Editing an antibody Fv against a DnaJ C-terminal domain-containing protein

The target is a chaperone DnaJ C-terminal domain-containing protein from the Bacteroidota/Chlorobiota group.

Target sequence: METTLPLSFEQALEGGPTQVRLPGGETVRLKVPKGARSGMKIRLRGHGKTDAAGRQGDLYVTFNVADHPRFERRGDDLHLTEEIGVFEAVLGAEHRIENAYGKRIRLRIPPGTQPGEQMRLRGQGVETEENTGDLFVHVEVDIPQDLTDRQTERLQAAAEETGLW

Starting Fv, with heavy (H:) and light (L:) chains each numbered sequentially: VH: DVQLQESGPGLVKPSQSLSLTCSVTGYSITRDYHWSWIRQFPGNKLEWMGYINFEGYTGFNPSLKSRFSITRDTSKNQFFLKLNSVTTEDTATYYCTRIKRPRFPFDFWGQGTSVTVSS VL: DIQLTQTTSSLSASLGDRVTISCRASQDISRYLNWYQQKPDGTVKLLIYYAKKRQSGVPSRFTASGSGRDYSLAISNLEQEDIATYFCQQSYALPLTFGGGTKLEIK

Computed backbone of the complex, before any changes:
Amino acid sequence: METTLPLSFEQALEGGPTQVRLPGGETVRLKVPKGARSGMKIRLRGHGKTDAAGRQGDLYVTFNVADHPRFERRGDDLHLTEEIGVFEAVLGAEHRIENAYGKRIRLRIPPGTQPGEQMRLRGQGVETEENTGDLFVHVEVDIPQDLTDRQTERLQAAAEETGLW
Amino acid sequence: DVQLQESGPGLVKPSQSLSLTCSVTGYSITRDYHWSWIRQFPGNKLEWMGYINFEGYTGFNPSLKSRFSITRDTSKNQFFLKLNSVTTEDTATYYCTRIKRPRFPFDFWGQGTSVTVSS
Amino acid sequence: DIQLTQTTSSLSASLGDRVTISCRASQDISRYLNWYQQKPDGTVKLLIYYAKKRQSGVPSRFTASGSGRDYSLAISNLEQEDIATYFCQQSYALPLTFGGGTKLEIK
């Protein structure tokens, strides 16, 4: 007997006890392994269909984990995109981010950070029973649009004065 | 060019199931994206219903998960909505659309199909 | 669930005017906010994504800004084709949610 159990991203990360409703309306309890992923299948012995002799077969539950809007899972690693301002990329900055478990992390942006760089935060990915993955923060740089005439004038002057033009 | 087109019955009786088809041309539903359903109630309120992604995995609005499913037929490049046990409160215009990942916008929308639930 | 509030449900303006449509989120959504245009015939078009980025083909008279909880869409030099209902939508967390819409009419 097979069924699919939909999980939120958060339910999959935390794991724990939950229930699955079978087509007949019957409810079966199970424990989601922490860090469960889509396509993972578990076997619950003796919870399947009952045959004519009263014996129950096995129930196979396949997890279907909804994607998180901001965290992309790749194995046990998580990928997050962080947009920074152009001057933060040039001069350096500090951003506050959260990992997928809600833990606040200070992300240091070194001066001269390049667009497309990845910052690896060890141990901030998905925690499973076997392993804890990493969080990779992909940096994108926002180039301002729609500058005022004054802003354009001042930026050009600074670029010339610093020799970055 | 990517085009999405909804089809299905415009009238459904209470307690029955609503089934709609989204036909996609110009892009394979197995190549990328989350193929999505959104409905608009009388009075303009929009509700995201859920998606089936290019790998066949789904994500649903929790308010609908017990009644709602999305499936697909990759050979016809179509995905489907099924909503069970409908009431008059399910009367809406149903749109199919897509997003690359949930953090991205819905970039292409179908024209919408009106569905009335009444006796 | 994240609620988006567009306090102005309808708005009337003249050709050539500039209007601003507001959207307030029930929590910080870190610029994961999009704007859509729904024409009277029901067709929907993406205008702005990630708070301020214009979609390809959208005129520069459409601009947007915001951060945290507060976001706005501005339309300058209003044209007849801008008669539509405008919706904000957040992509910070599931379920994805929409504002109630702001209907724009030209006098």

All structures and outcomes described here were predicted by a model, and none was measured in an experiment.

The first candidate combined H:p.Tyr51Gly and L:p.Tyr50Arg, which rendered the binder far less potent in the prediction. In the parent, the best design so far, H:Tyr51 hydrogen-bonded to the backbone of target Asp67, and L:Tyr50 lay against target Glu83. The candidate could not be placed reliably on the target, and both edits were dropped.

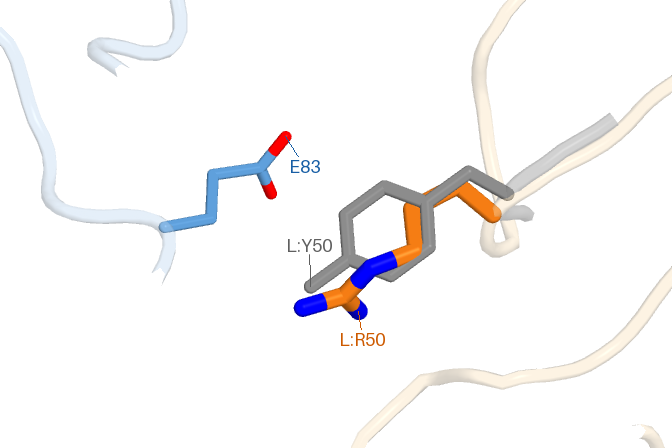
L:p.Tyr50Arg near target Glu83, with the old side chain gray, the new one orange and the target blue. Each close-up shows one of several predicted models, with close polar atoms joined by dashes; the discussion ignores those that don't recur across predictions.

For this binder, H:p.Tyr51Gln alone was predicted to hinder binding severely. Glutamine can form hydrogen bonds, but it is shorter and more flexible than tyrosine and may not have reached the backbone of target Asp67 in this parent. No dependable binding arrangement emerged, and tyrosine stayed.

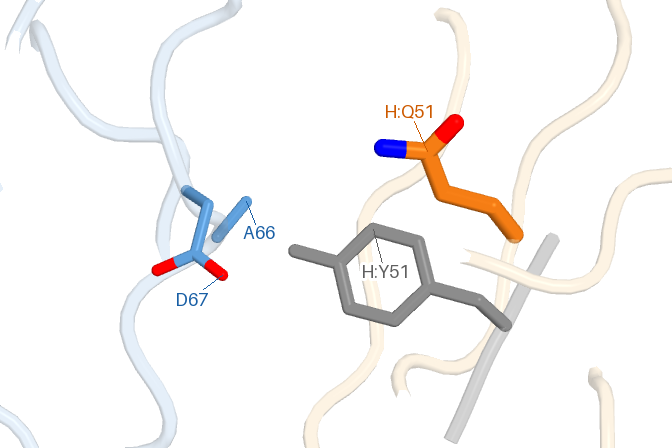
H:p.Tyr51Gln beside target Ala66 and Asp67.

If H:p.Thr58Glu and L:p.Lys52Ile were made, the binder was expected to bind much worse. H:Thr58 had hydrogen-bonded to target Asn64 through both backbone and side chain, while L:Lys52 formed a salt bridge with target Asp142, which isoleucine cannot do. The modelled complex became uncertain, and either edit could have been responsible. Neither was kept.

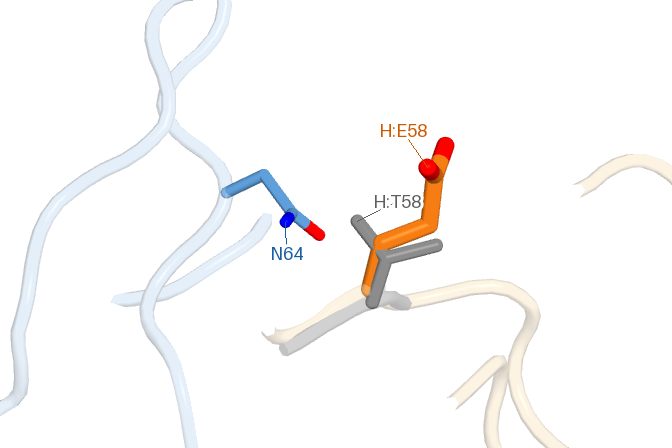
H:p.Thr58Glu near target Asn64, laid onto the parent's pose.

The likely effect of H:p.Tyr51Lys with H:p.Pro102Phe was much weaker predicted binding. Besides removing the tyrosine, this replaced a compact, rigid CDR-H3 residue that rested on target Asp67 and Pro69. Lysine might seem a natural partner for an aspartate, but no convincing complex was found, and the parent stood.

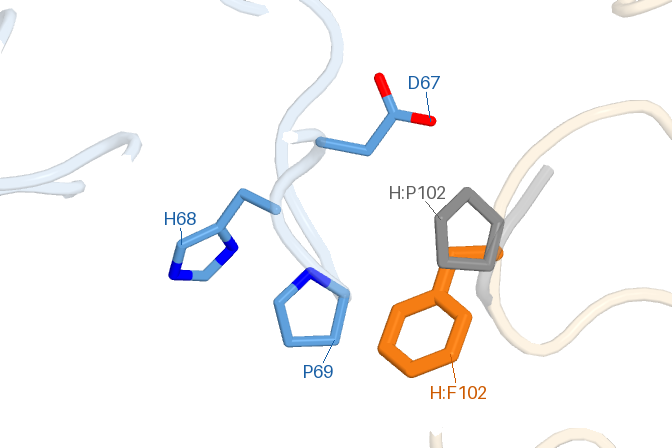
H:p.Pro102Phe beside target Asp67, His68 and Pro69.

The next candidate carried H:p.His34Leu, which rendered the binder less potent in the prediction. H:His34, in CDR-H1, had hydrogen-bonded to target Asp67, and leucine has no polar side-chain atoms to do so. The binder's position became uncertain, and histidine was retained.

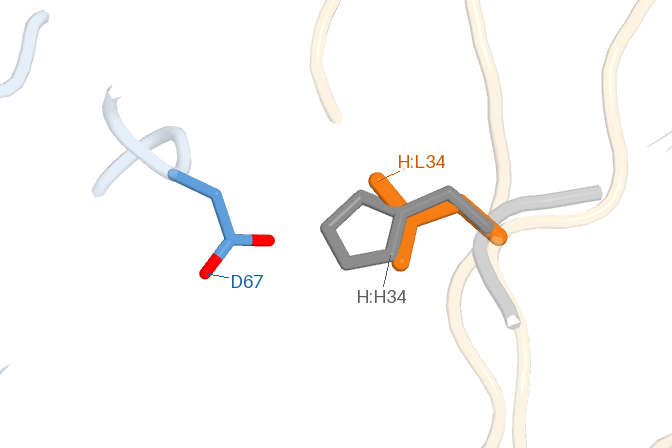
H:p.His34Leu beside target Asp67.

For this binder, L:p.Tyr50Leu was predicted to be roughly binding-neutral. Leucine only grazed target Glu83, where the ring had packed. Elsewhere, H:His34, H:Asn53 and H:Arg101 gained contacts with target Asp67, while H:Arg103 lost its hydrogen bond to target Thr81. The ring therefore seemed dispensable, but with no clear gain the parent was unchanged.

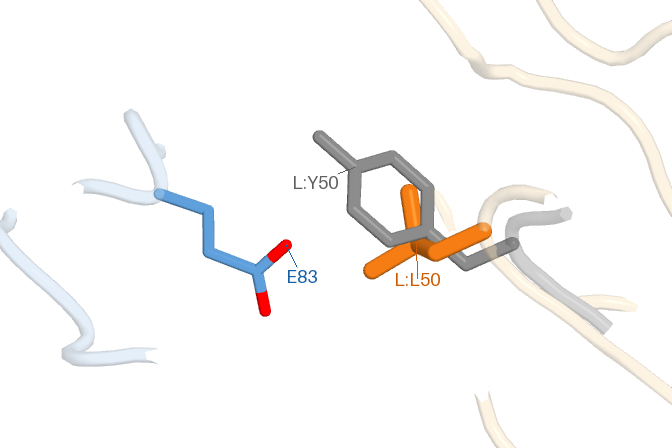
L:p.Tyr50Leu beside target Glu83.

If H:p.Tyr51Phe was made, the binder was expected to bind far worse. Phenylalanine keeps the ring and lacks only the hydroxyl, yet no trustworthy complex resulted and the edit was discarded. This suggested that the starting design depended on the hydrogen bond to the backbone of target Asp67.

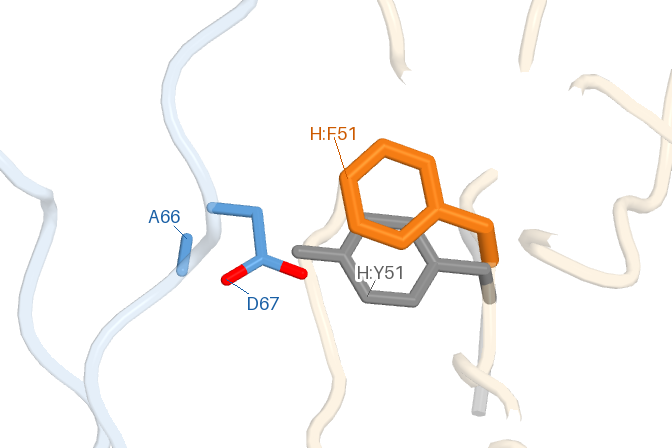
H:p.Tyr51Phe beside target Ala66 and Asp67.

The likely effect of H:p.Tyr57Trp with L:p.Ala93Arg was stronger predicted binding. H:Trp57 covered the same target residues as the tyrosine: Ser38, Gly39 and Asn64. Glycine leaves the backbone exposed, which may suit a broader flat ring. L:Arg93, like the alanine, only brushed target Pro69. Neither edit was tested alone, so the credit could not be divided. This candidate became the parent.

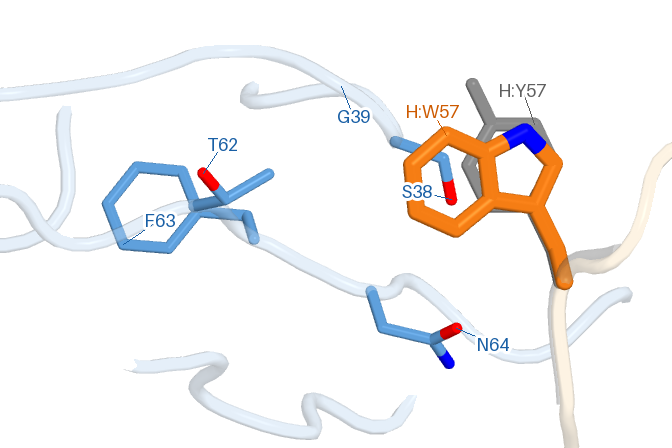
H:p.Tyr57Trp near target Ser38, Gly39 and Asn64.

On this new parent, H:p.His34Leu again rendered the binder less potent in the prediction. Leucine scarcely reached target Asp67. H:Tyr51 gained packing and a hydrogen bond there, apparently without making up for the histidine, and L:Arg93 came close to the like-charged target Arg70. The edit was set aside.

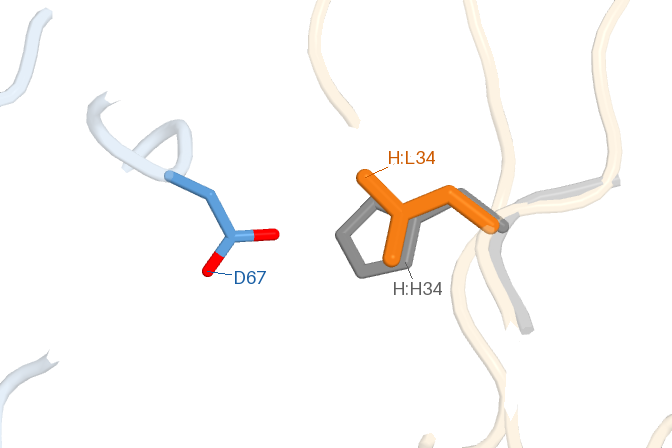
H:p.His34Leu near target Asp67.

For this binder, H:p.Trp57Ser with L:p.Arg93Phe was predicted to hinder binding greatly. The small serine made no lasting contact with the target, and neighboring H:Thr58 lost its backbone hydrogen bond to target Asn64. L:Phe93 gained packing against target His68, but the pair was rejected. One reading is that a large ring at H:57 also steadies the adjacent backbone.

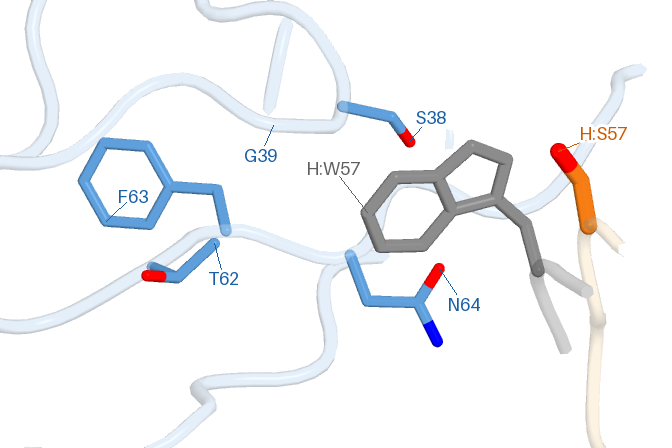
H:p.Trp57Ser near target Ser38, Gly39 and Asn64.

If L:p.Tyr32Arg and L:p.Arg54Gln were made, the binder was expected to bind much worse. L:Tyr32 had leaned on target Arg70 and hydrogen-bonded to the backbone of target Thr81, and L:Arg54 had paired with target Asp146. Placing a positive charge near target Arg70 and giving up that salt bridge were both plausible costs. The model found no reliable arrangement, and the parent remained.

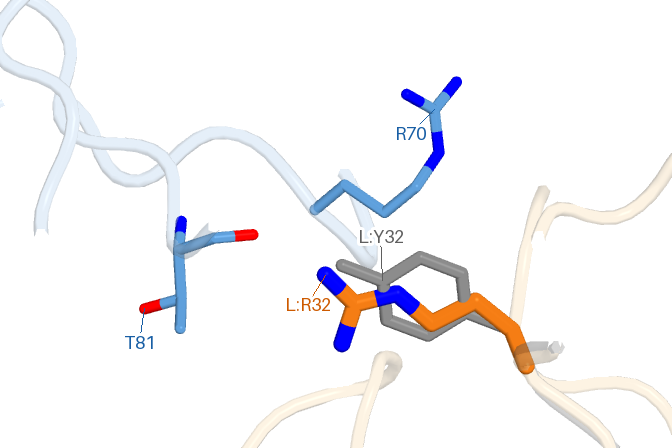
L:p.Tyr32Arg near target Arg70 and Thr81, laid onto the parent's pose.

The likely effect of L:p.Tyr32Asn with L:p.Tyr50Asp was that predicted binding got neither stronger nor weaker. L:Asn32 kept only a faint touch on target Arg70, and L:Asp50 traded packing on target Glu83 for a position near the like-charged target Glu140. The contacts did not explain why this was tolerated, though neither tyrosine appeared essential. The edits were not carried forward.

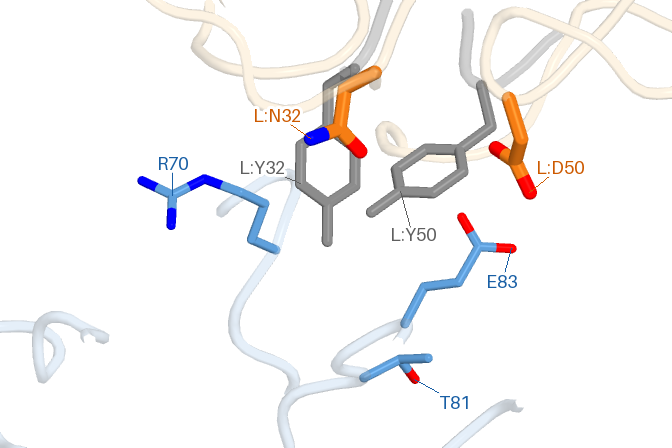
L:p.Tyr32Asn and L:p.Tyr50Asp near target Arg70, Thr81 and Glu83.

H:p.Tyr51Gln, now made alongside H:Trp57 and L:Arg93, rendered the binder more potent in the prediction. Glutamine itself hardly touched target Asp67, but H:Asn53 gained a hydrogen bond to that residue, and H:His34 and H:Arg101 packed against it. Target Pro69 lost its packing with H:Pro102 and its backbone hydrogen bond with H:Arg103. The same edit had been very costly in the starting design, so perhaps the intervening edits held the binder well enough for these loops to rearrange. This candidate became the parent.

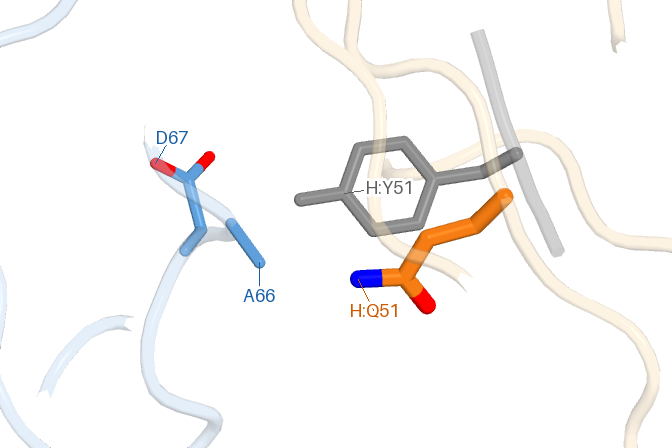
H:p.Tyr51Gln near target Ala66 and Asp67.

For this binder, H:p.Arg101Leu with H:p.Pro102Trp was predicted to hinder binding badly. Leucine still lay against target Asp67 and Pro69, but lost the arginine's salt bridge to target Asp67, hydrogen bond to the target Phe71 backbone and packing on target Glu72. Whereas proline had rested on target Thr81, tryptophan spread along the target from Asp67 to Glu72, adding hydrogen bonds to its backbone. L:Leu96 also lost contact with target Pro69. The extensive new contacts may have come at the price of a distorted CDR-H3, and both edits were dropped.

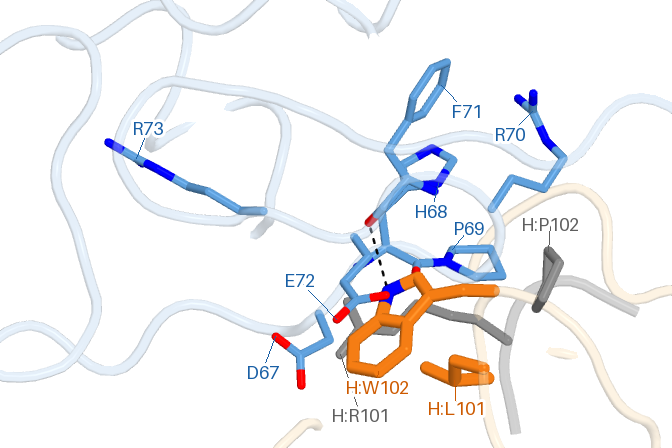
H:p.Arg101Leu and H:p.Pro102Trp along target Asp67 to Arg73.

If H:p.His34Leu was made in this parent, the binder was expected to bind far worse. The histidine now both packed on and hydrogen-bonded to target Asp67, and without it the model could not settle on a complex. Leucine had been unfavorable in each background, pointing to a need for a polar partner here. Histidine stayed.

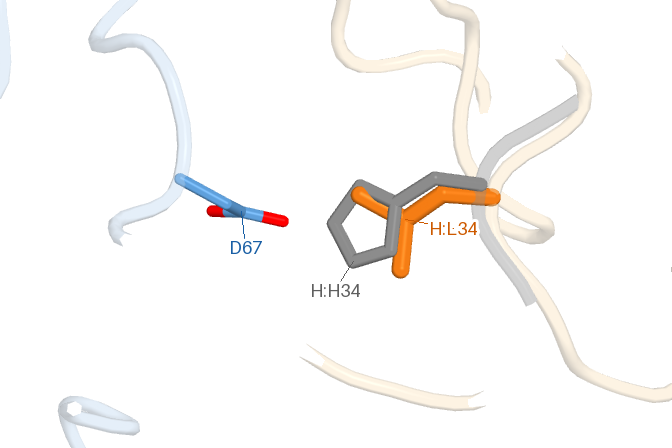
H:p.His34Leu beside target Asp67, laid onto the parent's pose.

The likely effect of H:p.Pro102Leu with L:p.Tyr92Asn was much weaker predicted binding. H:Pro102 had sat against target Thr81. L:Tyr92 had packed on target Arg70, hydrogen-bonded to it through its own backbone, and hydrogen-bonded to target Glu98. A looser CDR-H3 or the missing ring could each explain why no credible complex appeared. The parent was kept.

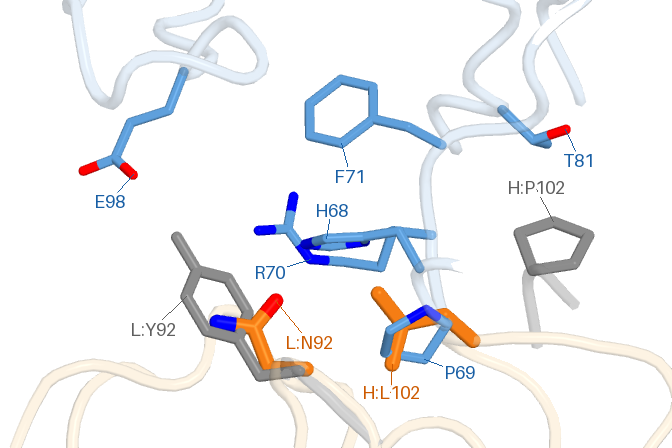
L:p.Tyr92Asn and H:p.Pro102Leu near target Pro69, Arg70, Thr81 and Glu98, laid onto the parent's pose.

H:p.Pro105Glu rendered the binder more potent in the prediction. Neither residue held any persistent contact with the target, so the effect was probably indirect, through the shape of CDR-H3. H:Arg101 gave up its salt bridge to target Asp67 and its packing on target Asp67 and Pro69, and gained hydrogen bonds to the backbone of target His68 and Pro69. H:Arg103 gained one to the backbone of target Thr81. The edit was kept.

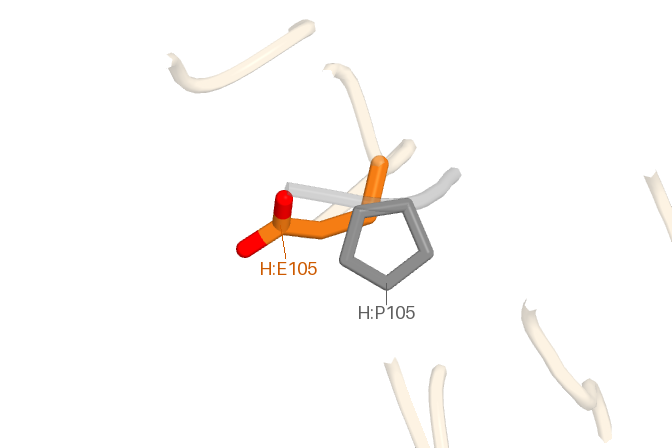
H:p.Pro105Glu, with no target residue close enough to be drawn.

That candidate was the best overall, carrying H:p.Tyr51Gln, H:p.Tyr57Trp, H:p.Pro105Glu and L:p.Ala93Arg. It was predicted to bind far better than the starting design, with a confidently modelled interface.

Final sequence: VH: DVQLQESGPGLVKPSQSLSLTCSVTGYSITRDYHWSWIRQFPGNKLEWMGQINFEGWTGFNPSLKSRFSITRDTSKNQFFLKLNSVTTEDTATYYCTRIKRPRFEFDFWGQGTSVTVSS VL: DIQLTQTTSSLSASLGDRVTISCRASQDISRYLNWYQQKPDGTVKLLIYYAKKRQSGVPSRFTASGSGRDYSLAISNLEQEDIATYFCQQSYRLPLTFGGGTKLEIK

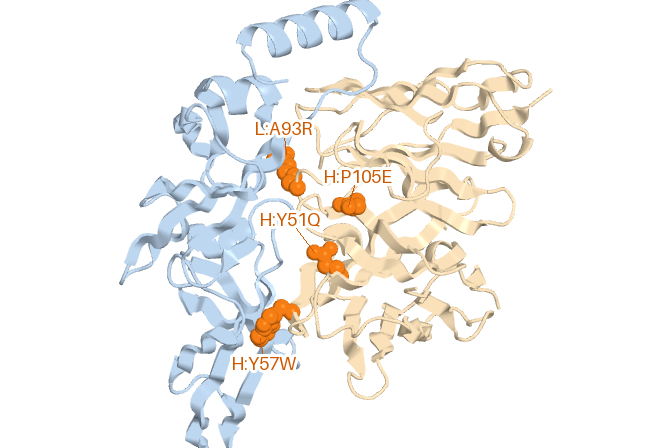
The final complex, with the target pale blue, the binder pale orange and side chains that differ from the start as orange spheres.

The predictions favored a binder that gripped the target loop from Asp67 to Arg70. Target Asp67 wanted hydrogen-bonding partners, supplied by H:His34 and H:Asn53. H:Arg101 bonded to the loop's backbone, H:Phe104 and L:Leu94 gave target Pro69 nonpolar cover, and L:Tyr92 lay on target Arg70. To one side, the favored designs had a large aromatic at H:57 over target Ser38, Gly39 and Asn64, with H:Thr58 hydrogen-bonding to target Asn64. To the other, they offered positive side chains to an acidic patch: H:Arg103 to target Glu140, L:Arg31 and L:Lys53 to target Glu83, and L:Lys52 to target Asp142. Most of these contacts were never tested individually.

The predictions argued against leucine at H:34 and, less certainly because the edits were paired, against a small residue at H:57, arginine at L:32 or bulkier replacements for H:Pro102. L:50 was comparatively forgiving. Glutamine at H:51 was favored only once H:Trp57 and L:Arg93 were present, and glutamate at H:105 was favored over proline despite making no steady contact of its own.